The target is toxin RelE3 from Methanomicrobia.

Target sequence: MYSILYSPGARRDLQKLPIDVAKRIVTAIREIQDDPKAHAKKLKGSPKSPLYSLRIGEYRVIMSIDGDKLIIFVIEVGHRSVIYRKS

Starting minibinder sequence: MTLKEFAKRILTELKEALKSDEAIEPEDAQIFGEYIEDNMMKLINGSGGKKEISKKELIKFLKKFKNVYSDSPKLVKAAEEAIKEVEKEQ

Here is the predicted structure of the unmutated complex.
């Protein structure tokens, strides 16, 4: 089972969201903790440090998933119109 | 005590309820507690000034959090008790 950690930036992102949205996002990340790579879309990037995107309604969660250490590290959270900005 | 002081005490009680709730994972409880704290402090400090918070604003805040965090029995109980206390304030 994966441990879930939130970057300082992701914590600030959550604080900017409506309360029900922030709650849904945290809950959804917890719900995929047993097999996160099965539920998140792998993004373009370095094979050494691949990023994943989890879709939650109109919102996206950017995370790294370390299968060896069993860590989900939440990097960024936002509405799809904002978070899509650069990858 | 002022509603501001009362709201700060309520904030402490809500955070403790989340931290002690077995239904909520510790990391999630911390995130939710930070969310509640940031939003309560924004409410307490008032948008744009020196205005004291109103009972209506505080009750609305508590009802919203009670509803959204309904999967935490301890938070729901703490929020309900807080609402009752605020409603009794004159």
């Amino acid at each position: 089972m994966y441990s879930i950690l939130y970057s300082p930036g992701a914590r600030r992102d959550l604080q900017k969201l409506p309360i029900d949205v922030a709650k849904r996002i945290v809950t959804a990340i917890r719900e995929i903790q047993d097999d996160p790579k099965a539920h998140a879309k792998k993004l373009k990037g370095s094979p050494k440090s691949p990023l994943y995107s989890l879709r939650i309604g109109e919102y996206r969660v950017i995370m790294s998933i370390d299968g060896d250490k069993l860590i989900i590290f939440v990097i960024e959270v936002g509405h799809r119109s904002v978070i899509y900005r650069k990858s | 005590m002022t509603l501001k002081e009362f709201a700060k005490r309520i904030l402490t009680e809500l955070k403790e309820a989340l931290k002690s709730d077995e239904a909520i994972e510790p990391e999630d409880a911390q995130i939710f507690g930070e969310y509640i704290e940031d939003n309560m402090m924004k409410l307490i400090n008032g948008s744009g000034g020196k205005k004291e918070i109103s009972k209506k604003e505080l009750i609305k805040f508590l009802k919203k959090f009670k509803n959204v965090y309904s999967d935490s029995p301890k938070l729901v109980k703490a929020a309900e008790e807080a609402i009752k206390e605020v409603e009794k304030e004159q």

All structures and effects on binding described here come from computation, not from experiment.

The first step makes two changes to the binder, K to F at position 42 and N to K at position 67. Predicted affinity falls. K42, in helix 2, only grazes the target's Q15, and the phenylalanine finds no lasting partner. Position 67, in helix 3, has none before or after. The contacts do little to explain the loss, and neither change can be blamed alone.

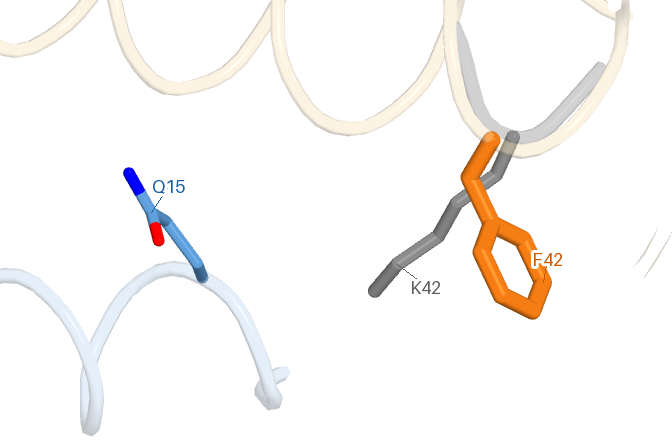
K to F at position 42 beside target Q15, with the old side chain in gray, the new one in orange and the target residue in blue. Each close-up shows one of several predicted models, with close polar atoms joined by dashes; the text goes by what most predictions agree on, which may be fewer bonds.

Working again from the starting design, the next step changes D to Q at position 28. This is predicted to be severely damaging. D28, in helix 2, rests against the target's V26 and forms a salt bridge with its R30. Glutamine can make hydrogen bonds but has no negative charge to offer the arginine, which may be why the variant has no reliable bound position.

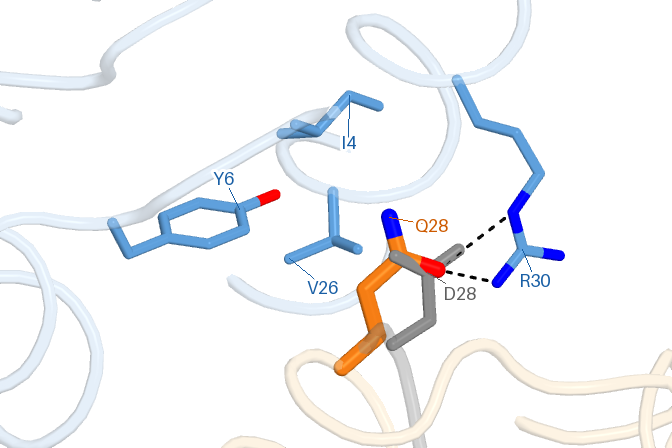
D to Q at position 28, with target residues I4, Y6, V26 and R30.

E to R at position 34 is then paired with D to L at position 71. The variant comes out far behind. Both original residues form salt bridges, E34 with target R11 and D71 with target K23, and without them the binder cannot be placed with confidence. Losing charge complementarity is a plausible cause, though this step does not separate the two sites.

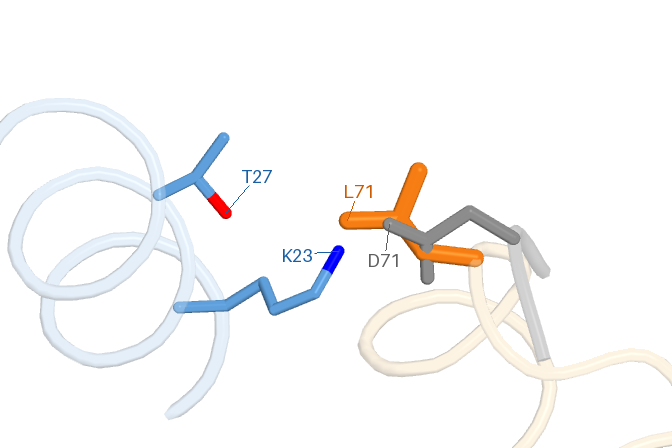
D to L at position 71, overlaid on the earlier design's pose, with target K23 and T27.

With Y to V at position 35, predicted affinity falls sharply. The tyrosine lies against the target's L14, Q15, I19 and A22 and hydrogen bonds to the backbone of its L17 and I19. Valine is much shorter and has no hydroxyl, and no convincing complex emerges. In the starting design, the tyrosine's reach and polar contacts appear hard to spare.

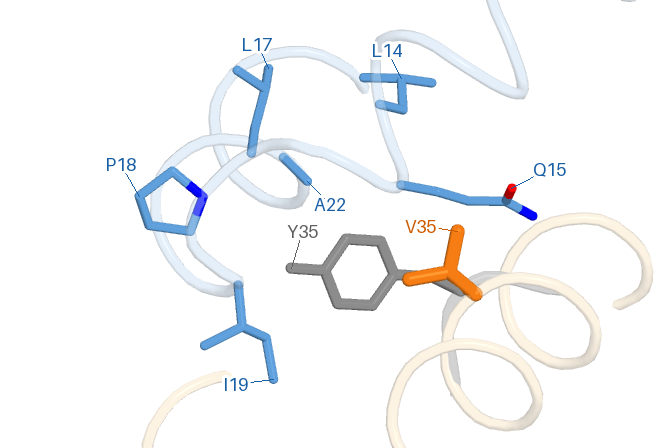
Y to V at position 35, overlaid on the earlier design's pose, with target L14, Q15, L17, P18, I19 and A22.

Another step changes I to W at position 31, and it comes out well behind the starting design. I31 sits against the target's Y6 and R11, whereas the tryptophan variant has no dependable binding mode. Both side chains are hydrophobic, so the difficulty may be shape: a broad, rigid indole needs more room than isoleucine.

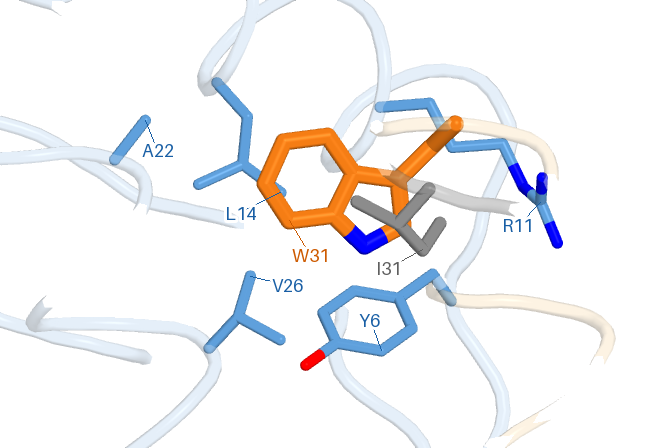
I to W at position 31, overlaid on the earlier design's pose, with target Y6, R11, L14, A22 and V26.

In helix 3, F to W at position 65 is predicted to be highly damaging. The old and new rings both lean on the target's I19, so the contacts do not account for the drop. The larger ring may fit less well among its neighbours.

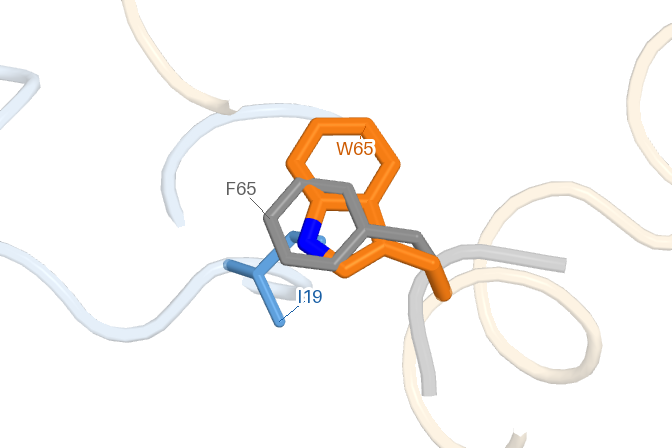
F to W at position 65, next to target I19.

Position 42 is next changed alone, from K to L. Predicted affinity falls steeply. Although the lysine only brushes target Q15, the leucine variant has no well-defined place on the target. So faint a contact cannot explain this, but both variants with a hydrophobic residue here have lost ground, suggesting that the site prefers a polar or charged one.

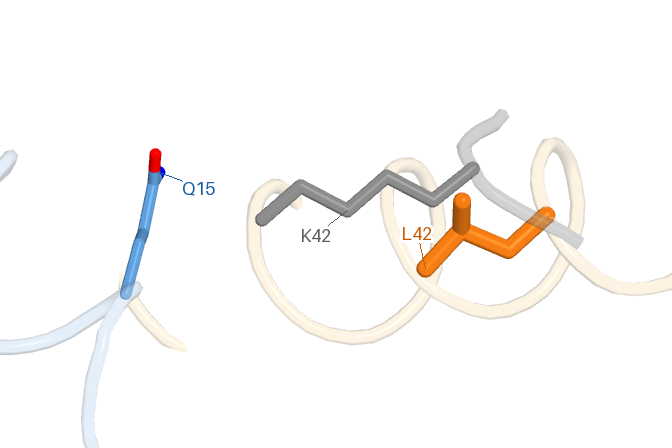
K to L at position 42, near target Q15.

The step that changes I to E at position 31 comes out far behind. Glutamate might in principle pair with target R11, which the isoleucine touches along with Y6, but no trustworthy complex is predicted. Partly burying a charge means stripping water from it, a likely cost here. Together with the tryptophan result, this points to a nonpolar side chain of moderate size.

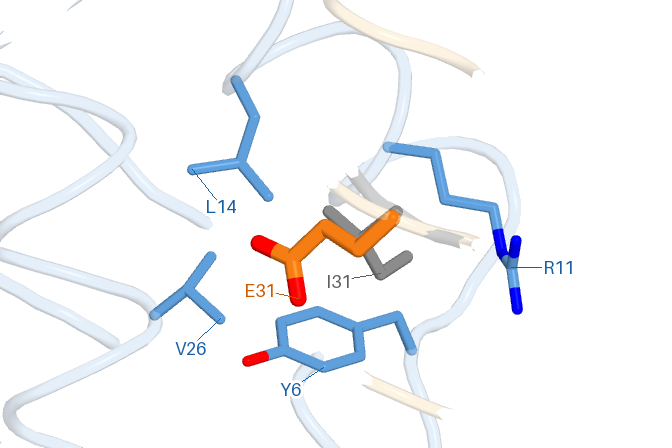
I to E at position 31, overlaid on the earlier design's pose, with target Y6, R11, L14 and V26.

D to Y at position 28 brings a large fall in predicted affinity. An aromatic ring could conceivably cover target V26, but it cannot reproduce the aspartate's salt bridge to R30, and the binder's placement becomes uncertain. As with glutamine, the missing charge is a likely cause, perhaps compounded by bulk.

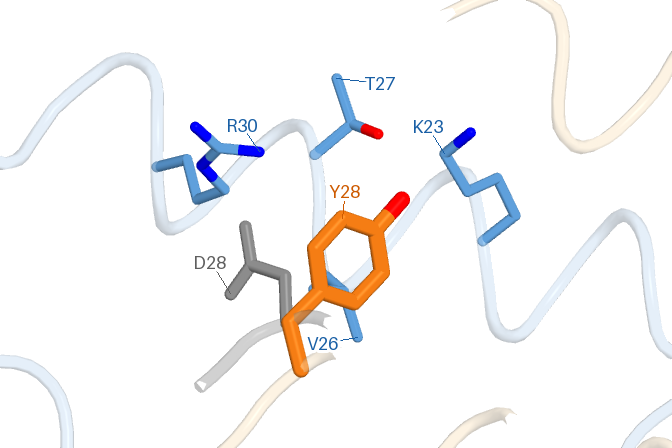
D to Y at position 28, with target K23, V26, T27 and R30.

E to R at position 34 is now made by itself. It is predicted to be tolerated, with no clear gain, so the starting design remains the best design so far. The salt bridge to target R11 gives way to packing against Q15. Meanwhile the binder's I31 trades target R11 for L14 and V26, and its Y35 hydrogen bonds to the backbone of target L14 in place of I19. These adjustments may offset the lost charge pair. They also cast the earlier double change in a new light: its large loss probably involves D to L at position 71, alone or in combination.

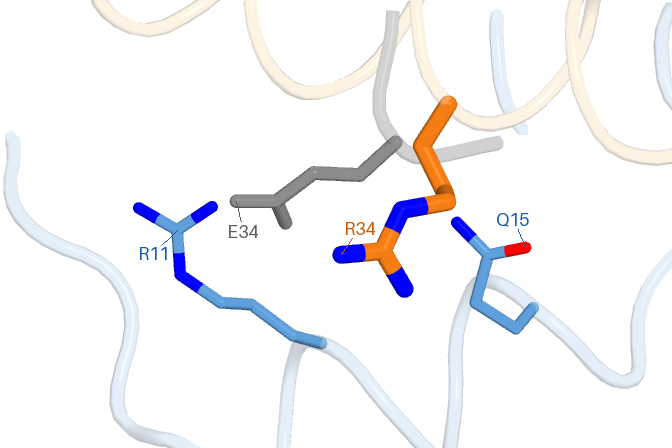
E to R at position 34, with target R11 and Q15.

The following step combines E to A at position 34 with V to S at position 68. Together they are predicted to be very damaging, and the bound arrangement is left unresolved. Alanine cannot pair with target R11. V68 nestles against target I19 and K23, and its backbone hydrogen bonds to that lysine; serine keeps the backbone group but offers less nonpolar surface. Since position 34 can do without its acid in one variant, suspicion leans toward position 68, though neither change is isolated.

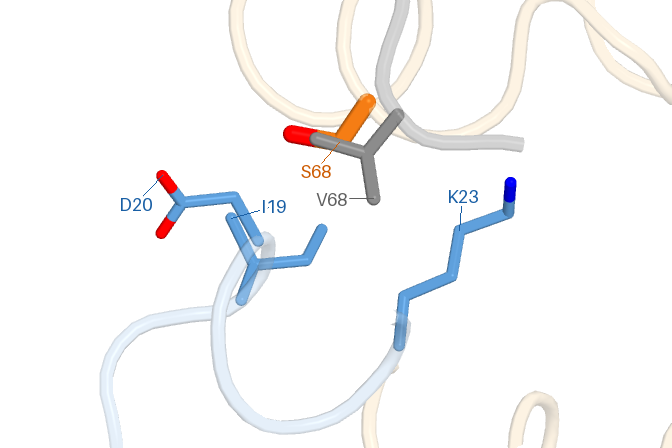
V to S at position 68, with target I19, D20 and K23.

After D to V at position 28, predicted affinity falls a long way. Valine is chemically suited to target V26 but gives R30 no counter-charge, and again no credible complex results. Amide, aromatic and aliphatic replacements have all fared badly, which argues that the carboxylate is what matters.

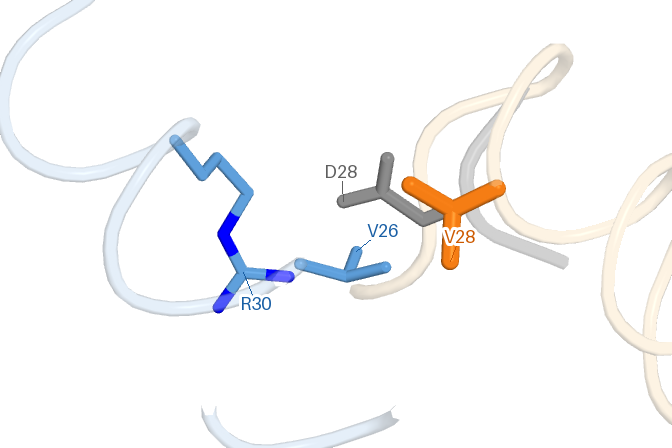
D to V at position 28, with target V26 and R30.

E to R at position 27 and F to V at position 65 are made together, and the pair comes out far behind. E27 lightly touches target I4 and R30, while F65 lies against I19; the variant cannot be positioned reliably. Arginine could repel R30 and valine could leave I19 poorly covered, but their shares of the loss are unknown.

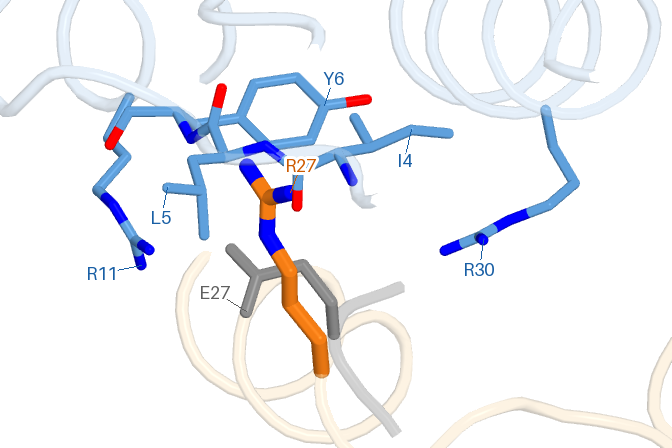
E to R at position 27, overlaid on the earlier design's pose, with target I4, L5, Y6, R11 and R30.

The next step changes D to S at position 38. Predicted affinity rises, and this becomes the best design so far. The aspartate, in helix 2, merely rests against target Q15. Serine keeps that contact and adds a hydrogen bond, while the binder's neighbouring N39 gains one to the backbone of Q15. A small, neutral hydroxyl side chain probably lets this part of the helix settle more closely against the target.

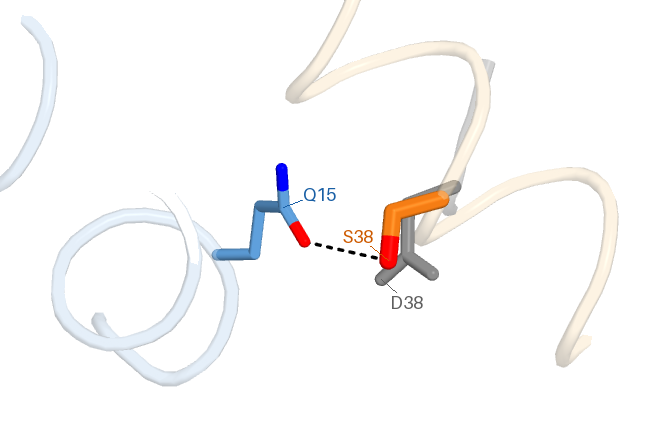
D to S at position 38, beside target Q15.

With S38 carried forward, Y to V at position 35 is tested. It comes out far behind the best design so far. The tyrosine still spans target L14, Q15, I19 and A22 and bonds to the nearby backbone, and without it the binding mode is again in doubt. S38 alone evidently does not make up for its removal.

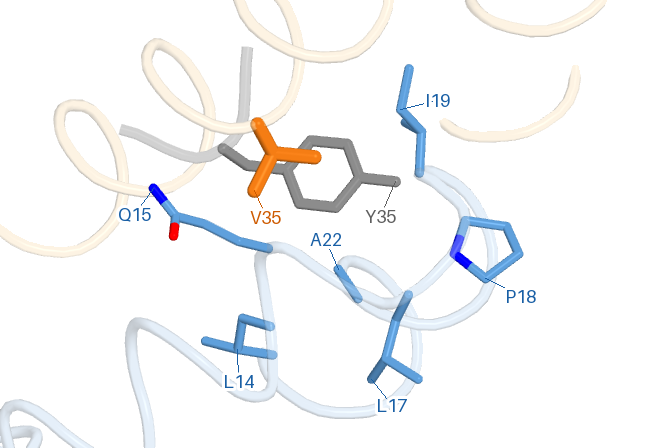
Y to V at position 35, with target L14, Q15, L17, P18, I19 and A22.

On the same design, E to F at position 34 is predicted to be damaging. The salt bridge to target R11 is replaced by glancing contact with R11 and Q15. The binder's E27 picks up R11 and Y6, but I31 loses R11, Y35 loses its bond to the backbone of target I19, and S38 no longer packs against Q15. The gains apparently fall short of the losses. Given the arginine result, this site may prefer a flexible polar side chain to a ring.

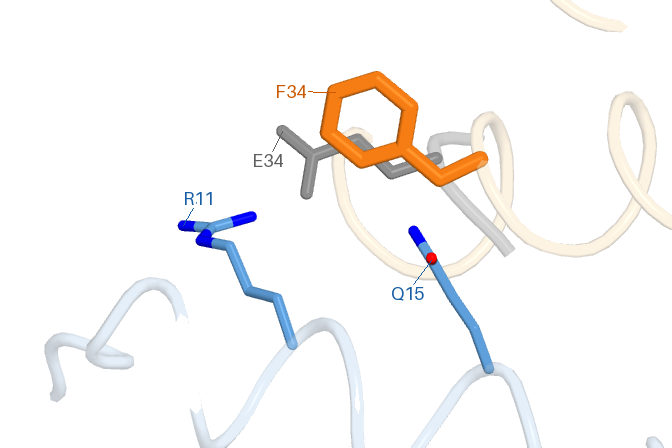
E to F at position 34, with target R11 and Q15.

A to G at position 23 is then combined with I to L at position 36. The pair is predicted to be advantageous, and both join S38 in the best design so far. Neither position, the first in a loop and the second in helix 2, holds a persistent contact with the target before or after. The only interface difference is that the binder's Y69 loses target I19, so contacts do not explain the gain. Loop flexibility or internal packing may contribute, and the credit cannot be divided.

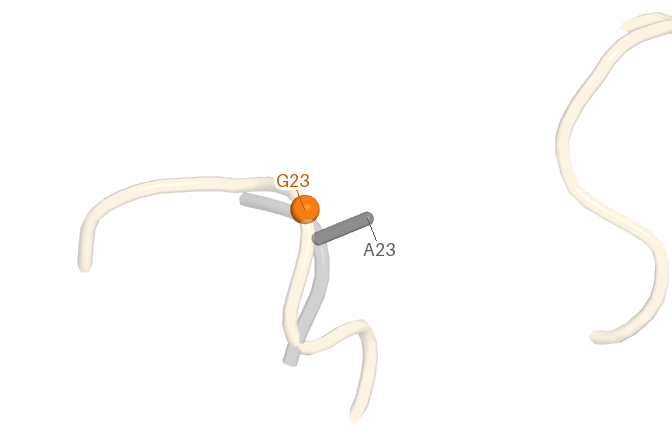
A to G at position 23, with no target residue near enough to be drawn.

In this new background, D to Y at position 28 makes predicted affinity fall sharply. The aspartate still touches target V26 and pairs with R30, and the tyrosine variant once more lacks a reliable fit. The apparent need for an acid here outlasts the changes made elsewhere.

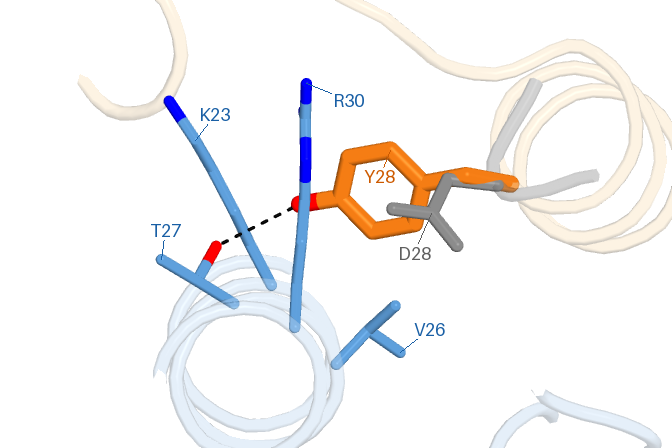
D to Y at position 28, shown with target K23, V26, T27 and R30.

Y to V at position 35 is made on the design carrying G23, L36 and S38. It comes out ahead and is kept. Valine packs against target L14, I19 and A22, giving up the tyrosine's contact with Q15 and its backbone hydrogen bonds. Nearby binder residues adjust: N39 moves its hydrogen bond from the backbone of target Q15 to that of L17, S38 now bonds to the backbone of Q15, and E34 packs against Q15, while I31 loses R11. N39 thus seems to inherit part of the tyrosine's polar role. The same change was strongly unfavorable before G23 and L36 arrived, so one or both probably allow this rearrangement.

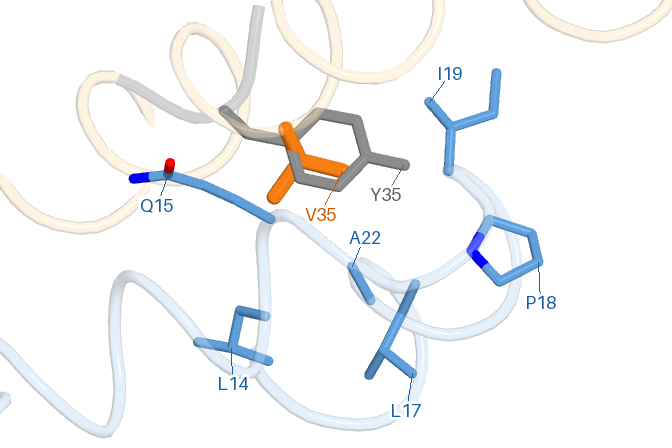
Y to V at position 35, shown with target L14, Q15, L17, P18, I19 and A22.

This variant is the best overall, with predicted affinity far above that of the start and a confidently modelled interface. It carries A to G at position 23, Y to V at position 35, I to L at position 36 and D to S at position 38.

Final sequence: MTLKEFAKRILTELKEALKSDEGIEPEDAQIFGEVLESNMMKLINGSGGKKEISKKELIKFLKKFKNVYSDSPKLVKAAEEAIKEVEKEQ

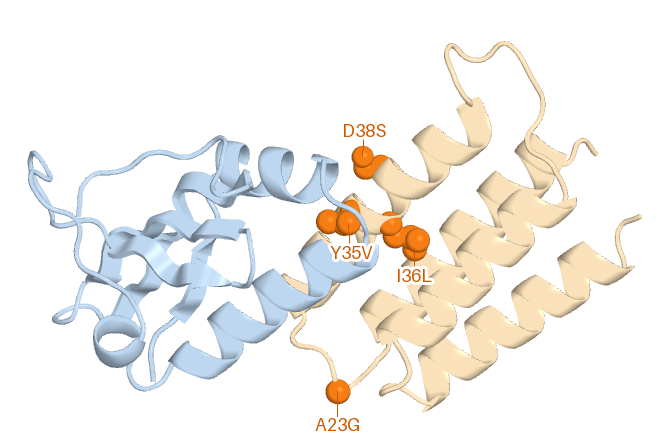
The whole final complex, with the target in pale blue, the binder in pale orange and side chains that differ from the start as orange spheres.

Against RelE3, the predictions favor close nonpolar packing flanked by acids that meet the target's basic residues. The clearest preference is for aspartate at binder position 28, facing target R30. D71 opposite target K23 also appears worth keeping, whereas position 34, near R11, accepts glutamate or arginine more readily than phenylalanine. For packing, the favored design places I31 against target Y6, F32 against K23 and V26, and F61, K64, F65 and V68 around I19, though several of these are never varied alone. Near target Q15 and L17, it uses the small polar S38 and N39 to hydrogen bond to the backbone.

The predictions disfavor neutral replacements for D28, tryptophan at position 31 or 65, an acid at position 31 and leucine in place of K42. Position 35 needs to cover target L14, I19 and A22, but its preferred size depends on the rest of the binder: tyrosine is favored in the earlier designs, and valine only once G23 and L36 accompany S38.